# A nanobody against tyrosyl-tRNA synthetase

A tyrosine on a short helix is the landmark of this site, flanked by a glutamate on one side and a run of serines and an arginine on the other. The target is tyrosyl-tRNA synthetase from the Terrabacteria group, possibly a single domain of it, and the binder is a nanobody. All structures and binding outcomes here are computed, not measured.

Target sequence: MLEFCLGEVTFPVKLAYLLSASGLCPSSSEGRRQIKGGAVRLDGDHLEDINGEYTQPGDLEGKVLQVGKKKFIRFTVD

Starting nanobody: EVQLVESGGGQVETGGSLRLSCQASGSISSFGFVAWFRQRPGKEREFVATIFIRSGSATYGSSVKGRFTISRDNAKSTVYLQMNSLKPEDTAVYYCYADSQPRESWGQGTQVTVSS

Here is the predicted structure of the unmutated complex.
């Protein structure tokens, strides 16, 4: 499973940006479309807010972001 | 508006190497990251590699890790993808992408063809 280091982003950060920065989606625009389409989960929970954002690394550390059935990354902190 | 232009694609034999370039019309230091994606015939775009511009840290898709290296040259406003040990399944159009939140930029793509 691919990992994504949260030290590489500046908080607050949009969910759609995380989708593109991690490579799960080819763009932030496609990330927003996938969220709206119900394809995005965090630790198995659907994320449906296309404007969703996170204010600190602790909101994400250790969690698994998923697009569809086959694309996953785990957030890490260095 | 920053434009991205890919170059360096072409035809190469299995086991060969190519270096792709993604040149920005302005400074890349304003981007958070630059990424390469590729689209094989009849397939979705798939992730290849990302470089975070500030740190220089890179991540790779599992199918290319160990064979491809992404790098940047901030002075030339260019991101490179060094592709070694190429395989026929690496045949695709390669695109670069950048995001400075909220601005997104795509290149037009460059064709890489790996013959057996």
């Amino acid at each position: 499973m691919l990992e994504f280091c949260l030290g590489e982003v500046t908080f607050p950060v949009k969910l759609a940006y995380l989708l593109s920065a991690s490579g799960l989606c080819p763009s932030s625009s496609e990330g927003r479309r996938q969220i709206k389409g119900g394809a995005v989960r965090l630790d198995g929970d659907h994320l449906e807010d296309i404007n969703g954002e996170y204010t600190q690394p602790g909101d994400l550390e250790g969690k698994v972001l998923q697009v569809g059935k086959k694309k996953f990354i785990r957030f890490t902190v260095d | 508006e920053v434009q991205l232009v890919e170059s360096g694609g072409g035809q190469v034999e299995t086991g060969g190497s190519l270096r792709l370039s993604c040149q920005a019309s302005g400074s890349i230091s304003s981007f958070g990251f630059v990424a390469w994606f590729r689209q094989r015939p009849g397939k979705e775009r798939e992730f290849v590699a990302t470089i975070f511009i500030r740190s220089g840290s890179a991540t790779y898709g599992s199918s290319v890790k160990g064979r491809f290296t992404i790098s940047r040259d901030n002075a030339k406003s260019t991101v490179y993808l060094q592709m070694n040990s190429l395989k026929p399944e690496d045949t695709a159009v390669y695109y670069c992408y950048a995001d400075s939140q909220p601005r997104e930029s795509w290149g037009q793509g460059t064709q890489v063809t790996v013959s057996s």

Numbering runs sequentially along each chain, without an antibody scheme. Each round changes the parent, the best nanobody so far.

## Around the target's Tyr17 and Glu8

Round 1. What does Asp99→Gly do in CDR3?

Prediction: Affinity is much higher, and this becomes the parent. Aspartate lies against the target's Tyr17 and hydrogen-bonds to Ser28, whereas glycine only grazes Tyr17. That bond may not repay the cost of crowding a charged group against the ring and stripping away its water.

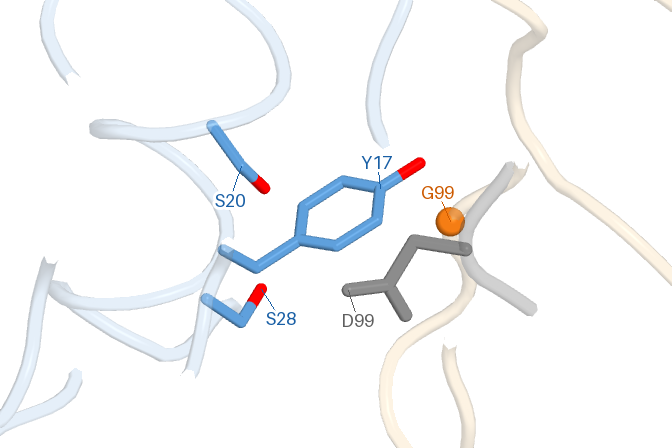
Asp99→Gly near Tyr17, Ser20 and Ser28, with the old side chain gray, the new residue orange and the target blue. Only one of the repeated predictions is pictured each time, with dashes for its possible hydrogen bonds; only those that persist from model to model count as bonds in the text.

Round 2. How does Phe52→Tyr + Pro102→Ser fare?

Prediction: The pair comes out ahead, and both changes are kept. In CDR2, Tyr52 preserves the packing on the target's Phe4 and Glu8 and adds a hydrogen bond to the Ala21 backbone, though some packing elsewhere is lost. CDR3 position 102 makes no lasting contact either way. The new hydroxyl is a plausible explanation, but neither change is tested alone.

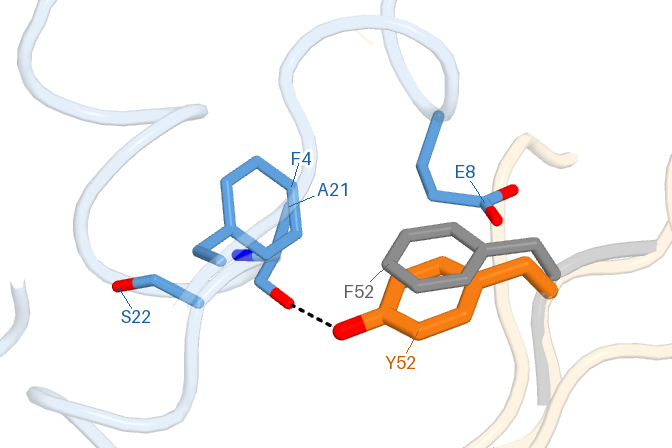
Phe52→Tyr with the target's Phe4, Glu8 and Ala21.

Round 3. What follows from Gly99→Glu?

Prediction: Binding is expected to be weaker. Glutamate packs on the target's Tyr17 and Ser28 and hydrogen-bonds to Ser20 and Ser28. However, the binder's Glu104 loses its bond to the Ser28 backbone, and its Trp106 leaves Ser27. The acid seems to displace its neighbors' contacts.

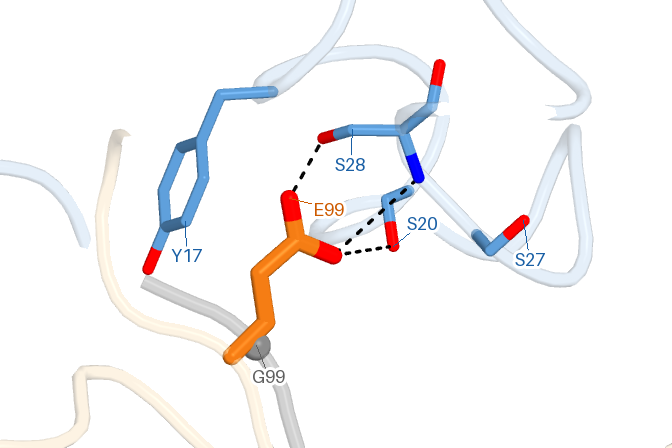
Gly99→Glu among the target's Tyr17, Ser20 and Ser28.

Round 4. What about Gly32→Tyr in CDR1?

Prediction: The variant falls far behind, with no reliable bound structure. Gly32 just brushes the target's Tyr17. A large ring may not fit there, or the loop may need glycine's flexibility.

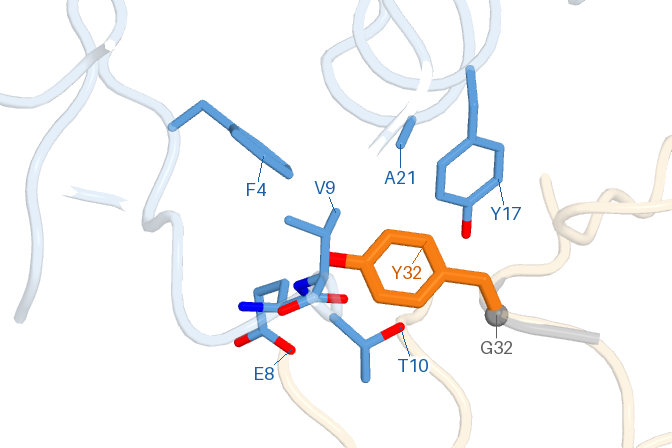
Gly32→Tyr overlaid on the parent's pose, near the target's Glu8, Thr10 and Tyr17.

Round 5. How does Gly99→Ile compare?

Prediction: Affinity is far lower, and the binder's placement becomes uncertain. Isoleucine is uncharged, so charge cannot be the only difficulty here. Its branched bulk probably exceeds the space beside the target's Tyr17.

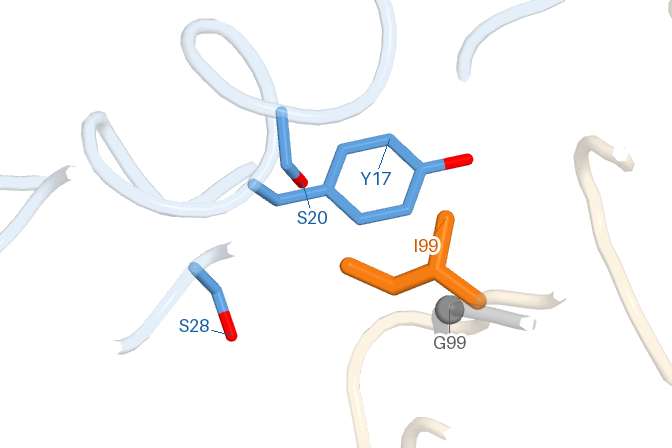
Gly99→Ile beside the target's Tyr17, Ser20 and Ser28.

Round 6. What happens with Gly32→Val + Phe33→Tyr?

Prediction: This is expected to be a much weaker binder, with no dependable model of the complex. The parent's Phe33, in CDR1, rests on the target's Tyr17, Ser20 and Ala21. An added hydroxyl or a branched neighbor could upset that fit.

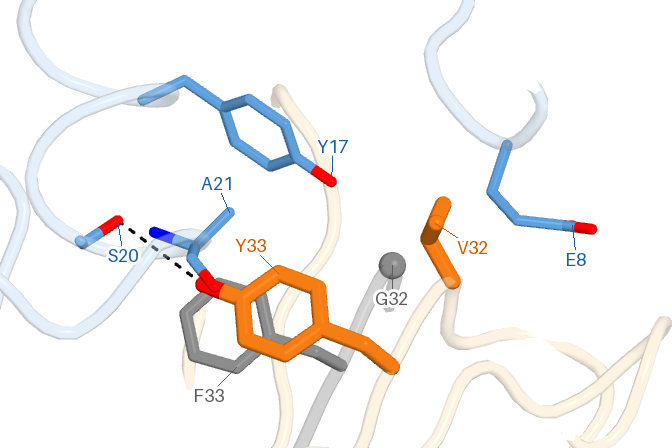
Gly32→Val + Phe33→Tyr with the target's Tyr17, Ser20 and Ala21.

Round 7. Where does Gly32→Phe + Gly99→His land?

Prediction: It lands far behind the parent and yields no trustworthy pose. Both glycines lie at the edge of the target's Tyr17, so rings in their place plausibly crowd it, though their separate effects are unknown.

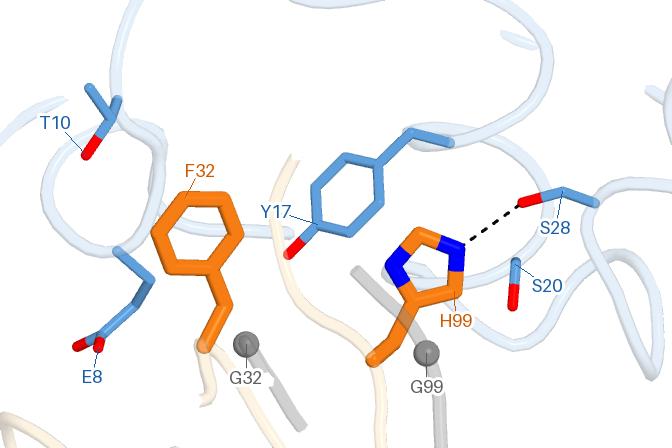
Gly32→Phe + Gly99→His around the target's Thr10, Tyr17 and Ser28.

## CDR3 along the target's helices

Round 8. What is the effect of Tyr97→Val?

Prediction: Affinity is about the same, so the parent stays. Tyrosine packs on the target's Ser27 and hydrogen-bonds to the Ser28 backbone, while valine merely skims Pro26. The binder also loses bonds from Ser57 to Glu8 and from Glu104 to Ser29. New packing by its framework residues Phe37 and Phe47, around the target's Gly23 and Cys25, may compensate.

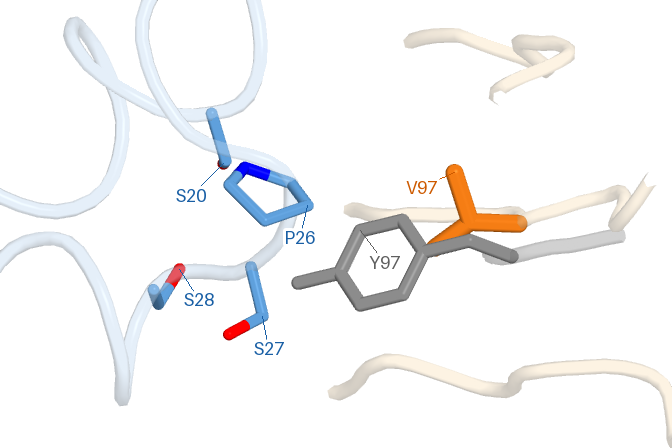
Tyr97→Val near the target's Pro26, Ser27 and Ser28.

Round 9. What comes of Tyr97→Asp + Gln101→Asn?

Prediction: The pair greatly diminishes binding. Asp97 trades tyrosine's contacts for a hydrogen bond to the target's Ser20. The shorter Asn101 still bonds to the backbone of Pro12 and Lys14, but gives up glutamine's bond to Thr10 and its packing on Val13 and Tyr17. The binder's Glu104 also shifts, losing Ser29 and its salt bridge to Arg32. Either change could be responsible.

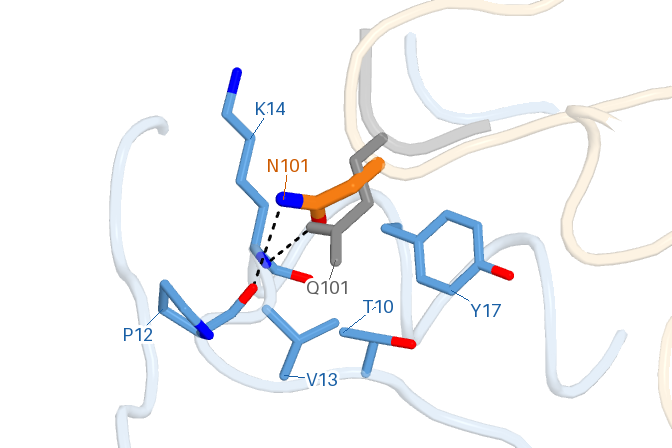
Gln101→Asn along the target's Thr10, Pro12, Val13, Lys14 and Tyr17.

Round 10. How does Ser100→Lys turn out?

Prediction: Affinity drops sharply. Both residues scarcely touch the target's Tyr17, so local contacts do not explain it. Elsewhere, framework packing grows, but the binder's Ser57 loses its bond to Glu8 and its Glu104 loses the Arg32 salt bridge, suggesting a shifted fit.

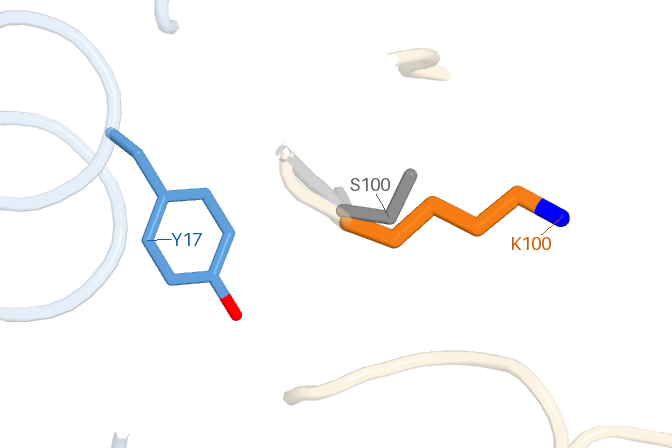
Ser100→Lys beside the target's Tyr17.

Round 11. What does Glu104→Asp do?

Prediction: It weakens binding greatly. Glutamate hydrogen-bonds to the backbone of the target's Ser28 and Ser29 and to the Ser29 side chain, and forms a salt bridge with Arg32. Exposed backbone NH groups at the start of a helix suit a carboxylate well. Aspartate, one carbon shorter, only brushes Ser27 and Ser28, so reach appears essential.

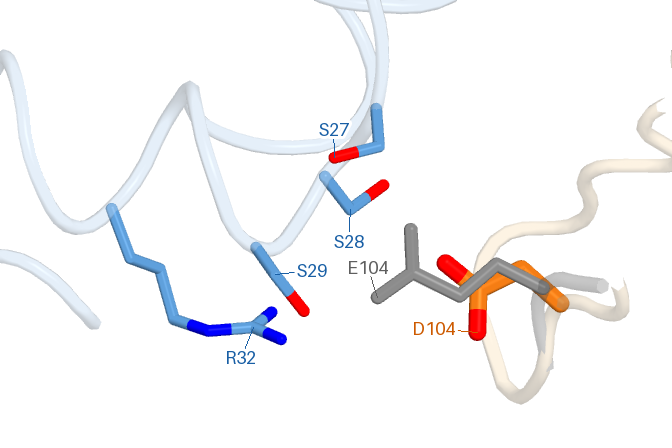
Glu104→Asp facing the target's Ser28, Ser29 and Arg32.

## The Glu8 edge and the helix faces

Round 12. What follows from Ser55→His in CDR2?

Prediction: The variant comes out behind. Histidine hydrogen-bonds to the target's Glu8 just as serine does, so the contacts offer no clear reason. The larger ring may make that bond with poorer geometry.

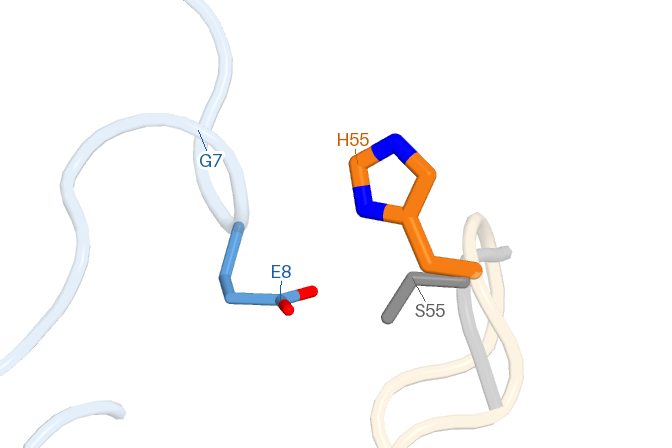
Ser55→His near the target's Gly7 and Glu8.

Round 13. How does Ser55→Asn + Glu104→Tyr compare?

Prediction: Affinity is much lower, and no convincing complex emerges. Tyrosine cannot supply the charge that pairs with the target's Arg32, a likely cost given round 11. Asparagine's effect near Glu8 cannot be separated out.

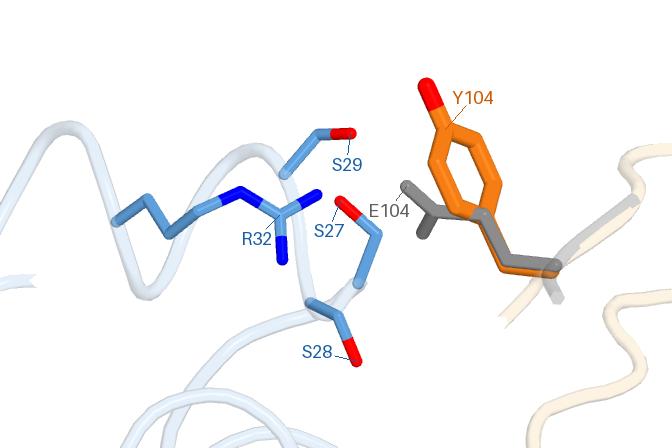
Glu104→Tyr overlaid on the parent's pose, by the target's Ser28, Ser29 and Arg32.

Round 14. What about Phe33→Leu + Gly99→Ser?

Prediction: A weaker binder is expected. Leu33 keeps the target's Tyr17 and Ala21 but no longer reaches Ser20. Ser99 packs on Tyr17 and bonds to Ser28, while the binder's Trp106 comes away from Pro26 and Ser27. Either reduced cover of the helix or a polar group at 99 could be the cost.

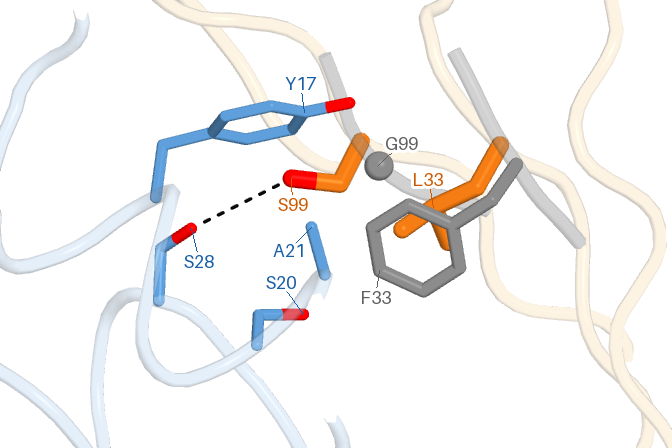
Phe33→Leu + Gly99→Ser with the target's Tyr17, Ser20, Ala21 and Ser28.

Round 15. What is the effect of Ser55→Ala?

Prediction: It diminishes binding. Removing the hydroxyl removes the hydrogen bond to the target's Glu8, leaving only a faint touch. Together with the histidine result, this suggests that the position needs a donor that is also compact.

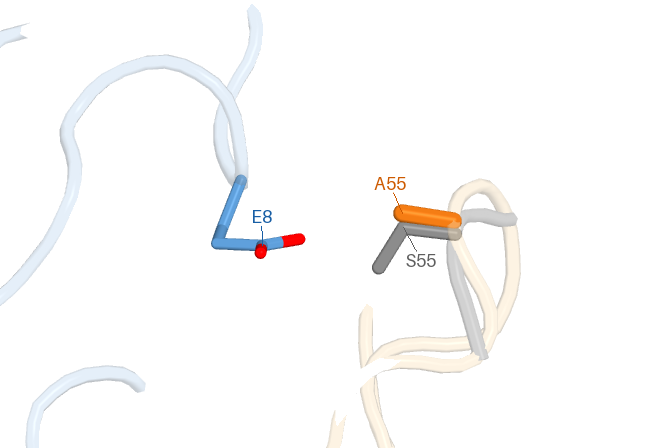
Ser55→Ala beside the target's Glu8.

## The loops bordering Tyr17 and Ser28

Round 16. Where does Phe33→Asn + Ser100→Ile land?

Prediction: It comes out far behind, without a credible bound arrangement. A small amide replaces the ring covering the target's Tyr17, Ser20 and Ala21, while position 100 gains bulk near Tyr17. Either might disrupt the fit.

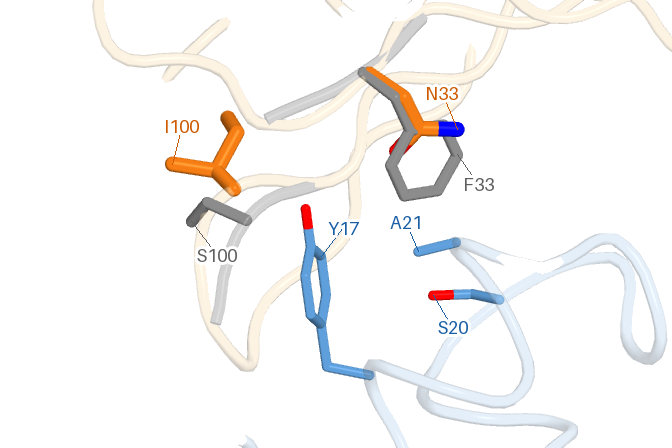
Phe33→Asn + Ser100→Ile overlaid on the parent's pose, with the target's Tyr17, Ser20 and Ala21.

Round 17. What happens with Gly32→Tyr + Arg54→Thr?

Prediction: Binding is greatly weakened, and the pose is unresolved. The parent's Arg54, in CDR2, hydrogen-bonds to the backbone of the target's Gly7. Since Gly32→Tyr alone has a similar outcome, this says little about threonine, except that it offers no rescue.

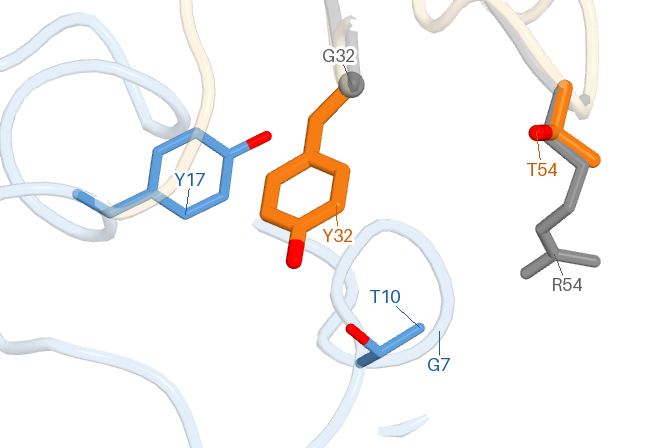
Gly32→Tyr + Arg54→Thr overlaid on the parent's pose, near the target's Gly7, Thr10 and Tyr17.

Round 18. How does Gly99→Ala fare?

Prediction: It boosts binding and becomes the parent. Alanine packs on the target's Tyr17, which glycine only grazes, although the binder's Trp106 loses touch with Pro26. A methyl group seems to fill the gap without the charge of aspartate and glutamate or the bulk of isoleucine.

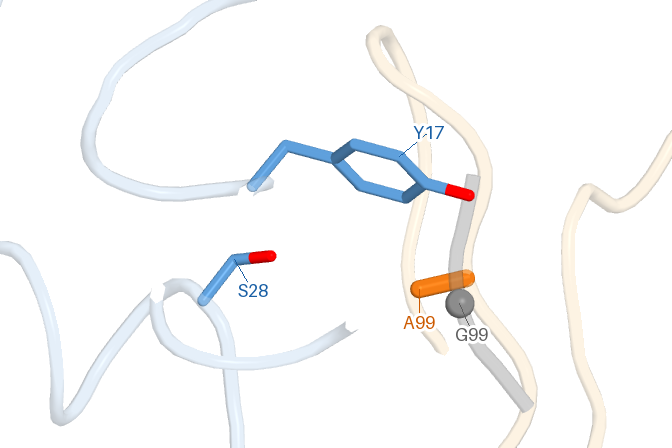
Gly99→Ala by the target's Tyr17 and Ser28.

Round 19. What comes of Tyr97→Ser + Glu104→Gln?

Prediction: Affinity is far lower. Ser97 hardly reaches the target's Pro26. Neutral Gln104 bonds to the backbone of Pro26 and Ser28 but loses Ser29 and the Arg32 salt bridge. Despite added framework packing, the binder's Ala99 leaves Tyr17 and its Ser57 leaves Glu8. The missing charge is a likely contributor, though it is not isolated.

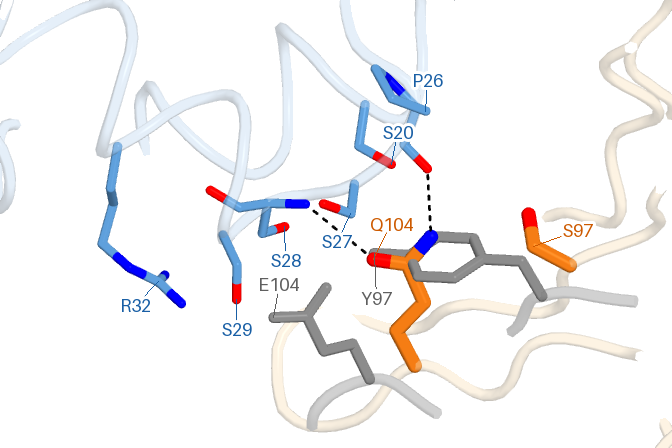
Tyr97→Ser + Glu104→Gln with the target's Pro26, Ser28, Ser29 and Arg32.

## The whole interface

The best design, from round 18, carries Phe52→Tyr + Asp99→Ala + Pro102→Ser. Its interface is modelled with confidence, and its predicted affinity is much higher than that of the starting nanobody.

Final nanobody: EVQLVESGGGQVETGGSLRLSCQASGSISSFGFVAWFRQRPGKEREFVATIYIRSGSATYGSSVKGRFTISRDNAKSTVYLQMNSLKPEDTAVYYCYAASQSRESWGQGTQVTVSS

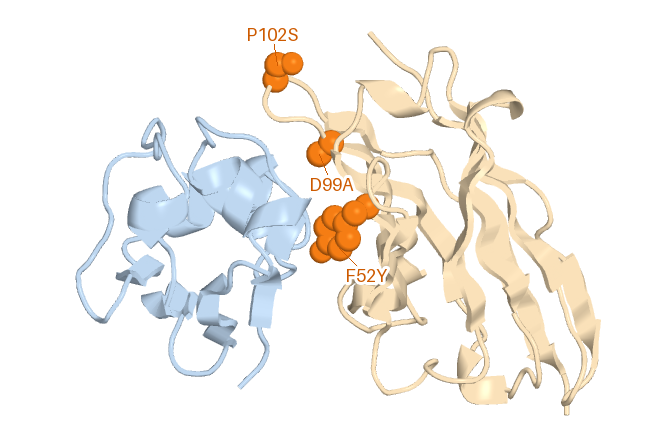
The final complex, with the target pale blue, the binder pale orange and the side chains that differ from the start as orange spheres.

Around the target's Tyr17, the predictions favor a small nonpolar side chain at binder position 99, with alanine the best tried. They also favor keeping Phe33 against the helix and Gln101 along the Thr10 to Lys14 backbone, although those two are only changed in combinations.

On one flank, the target's Ser28, Ser29 and Arg32 call for the length and charge of the binder's Glu104. On the other, the target's Glu8 is met by the small hydroxyls of Ser55 and Ser57, with Tyr52 packing alongside and bonding to the target's Ala21. Binder position 97 accepts valine about as well as tyrosine.

The predictions disfavor replacing the binder's Gly32 with bulk, putting acids or large groups at 99, placing lysine at 100 and shortening the acid at 104. Near Tyr17, a close, uncrowded fit appears to be worth more than extra hydrogen bonds.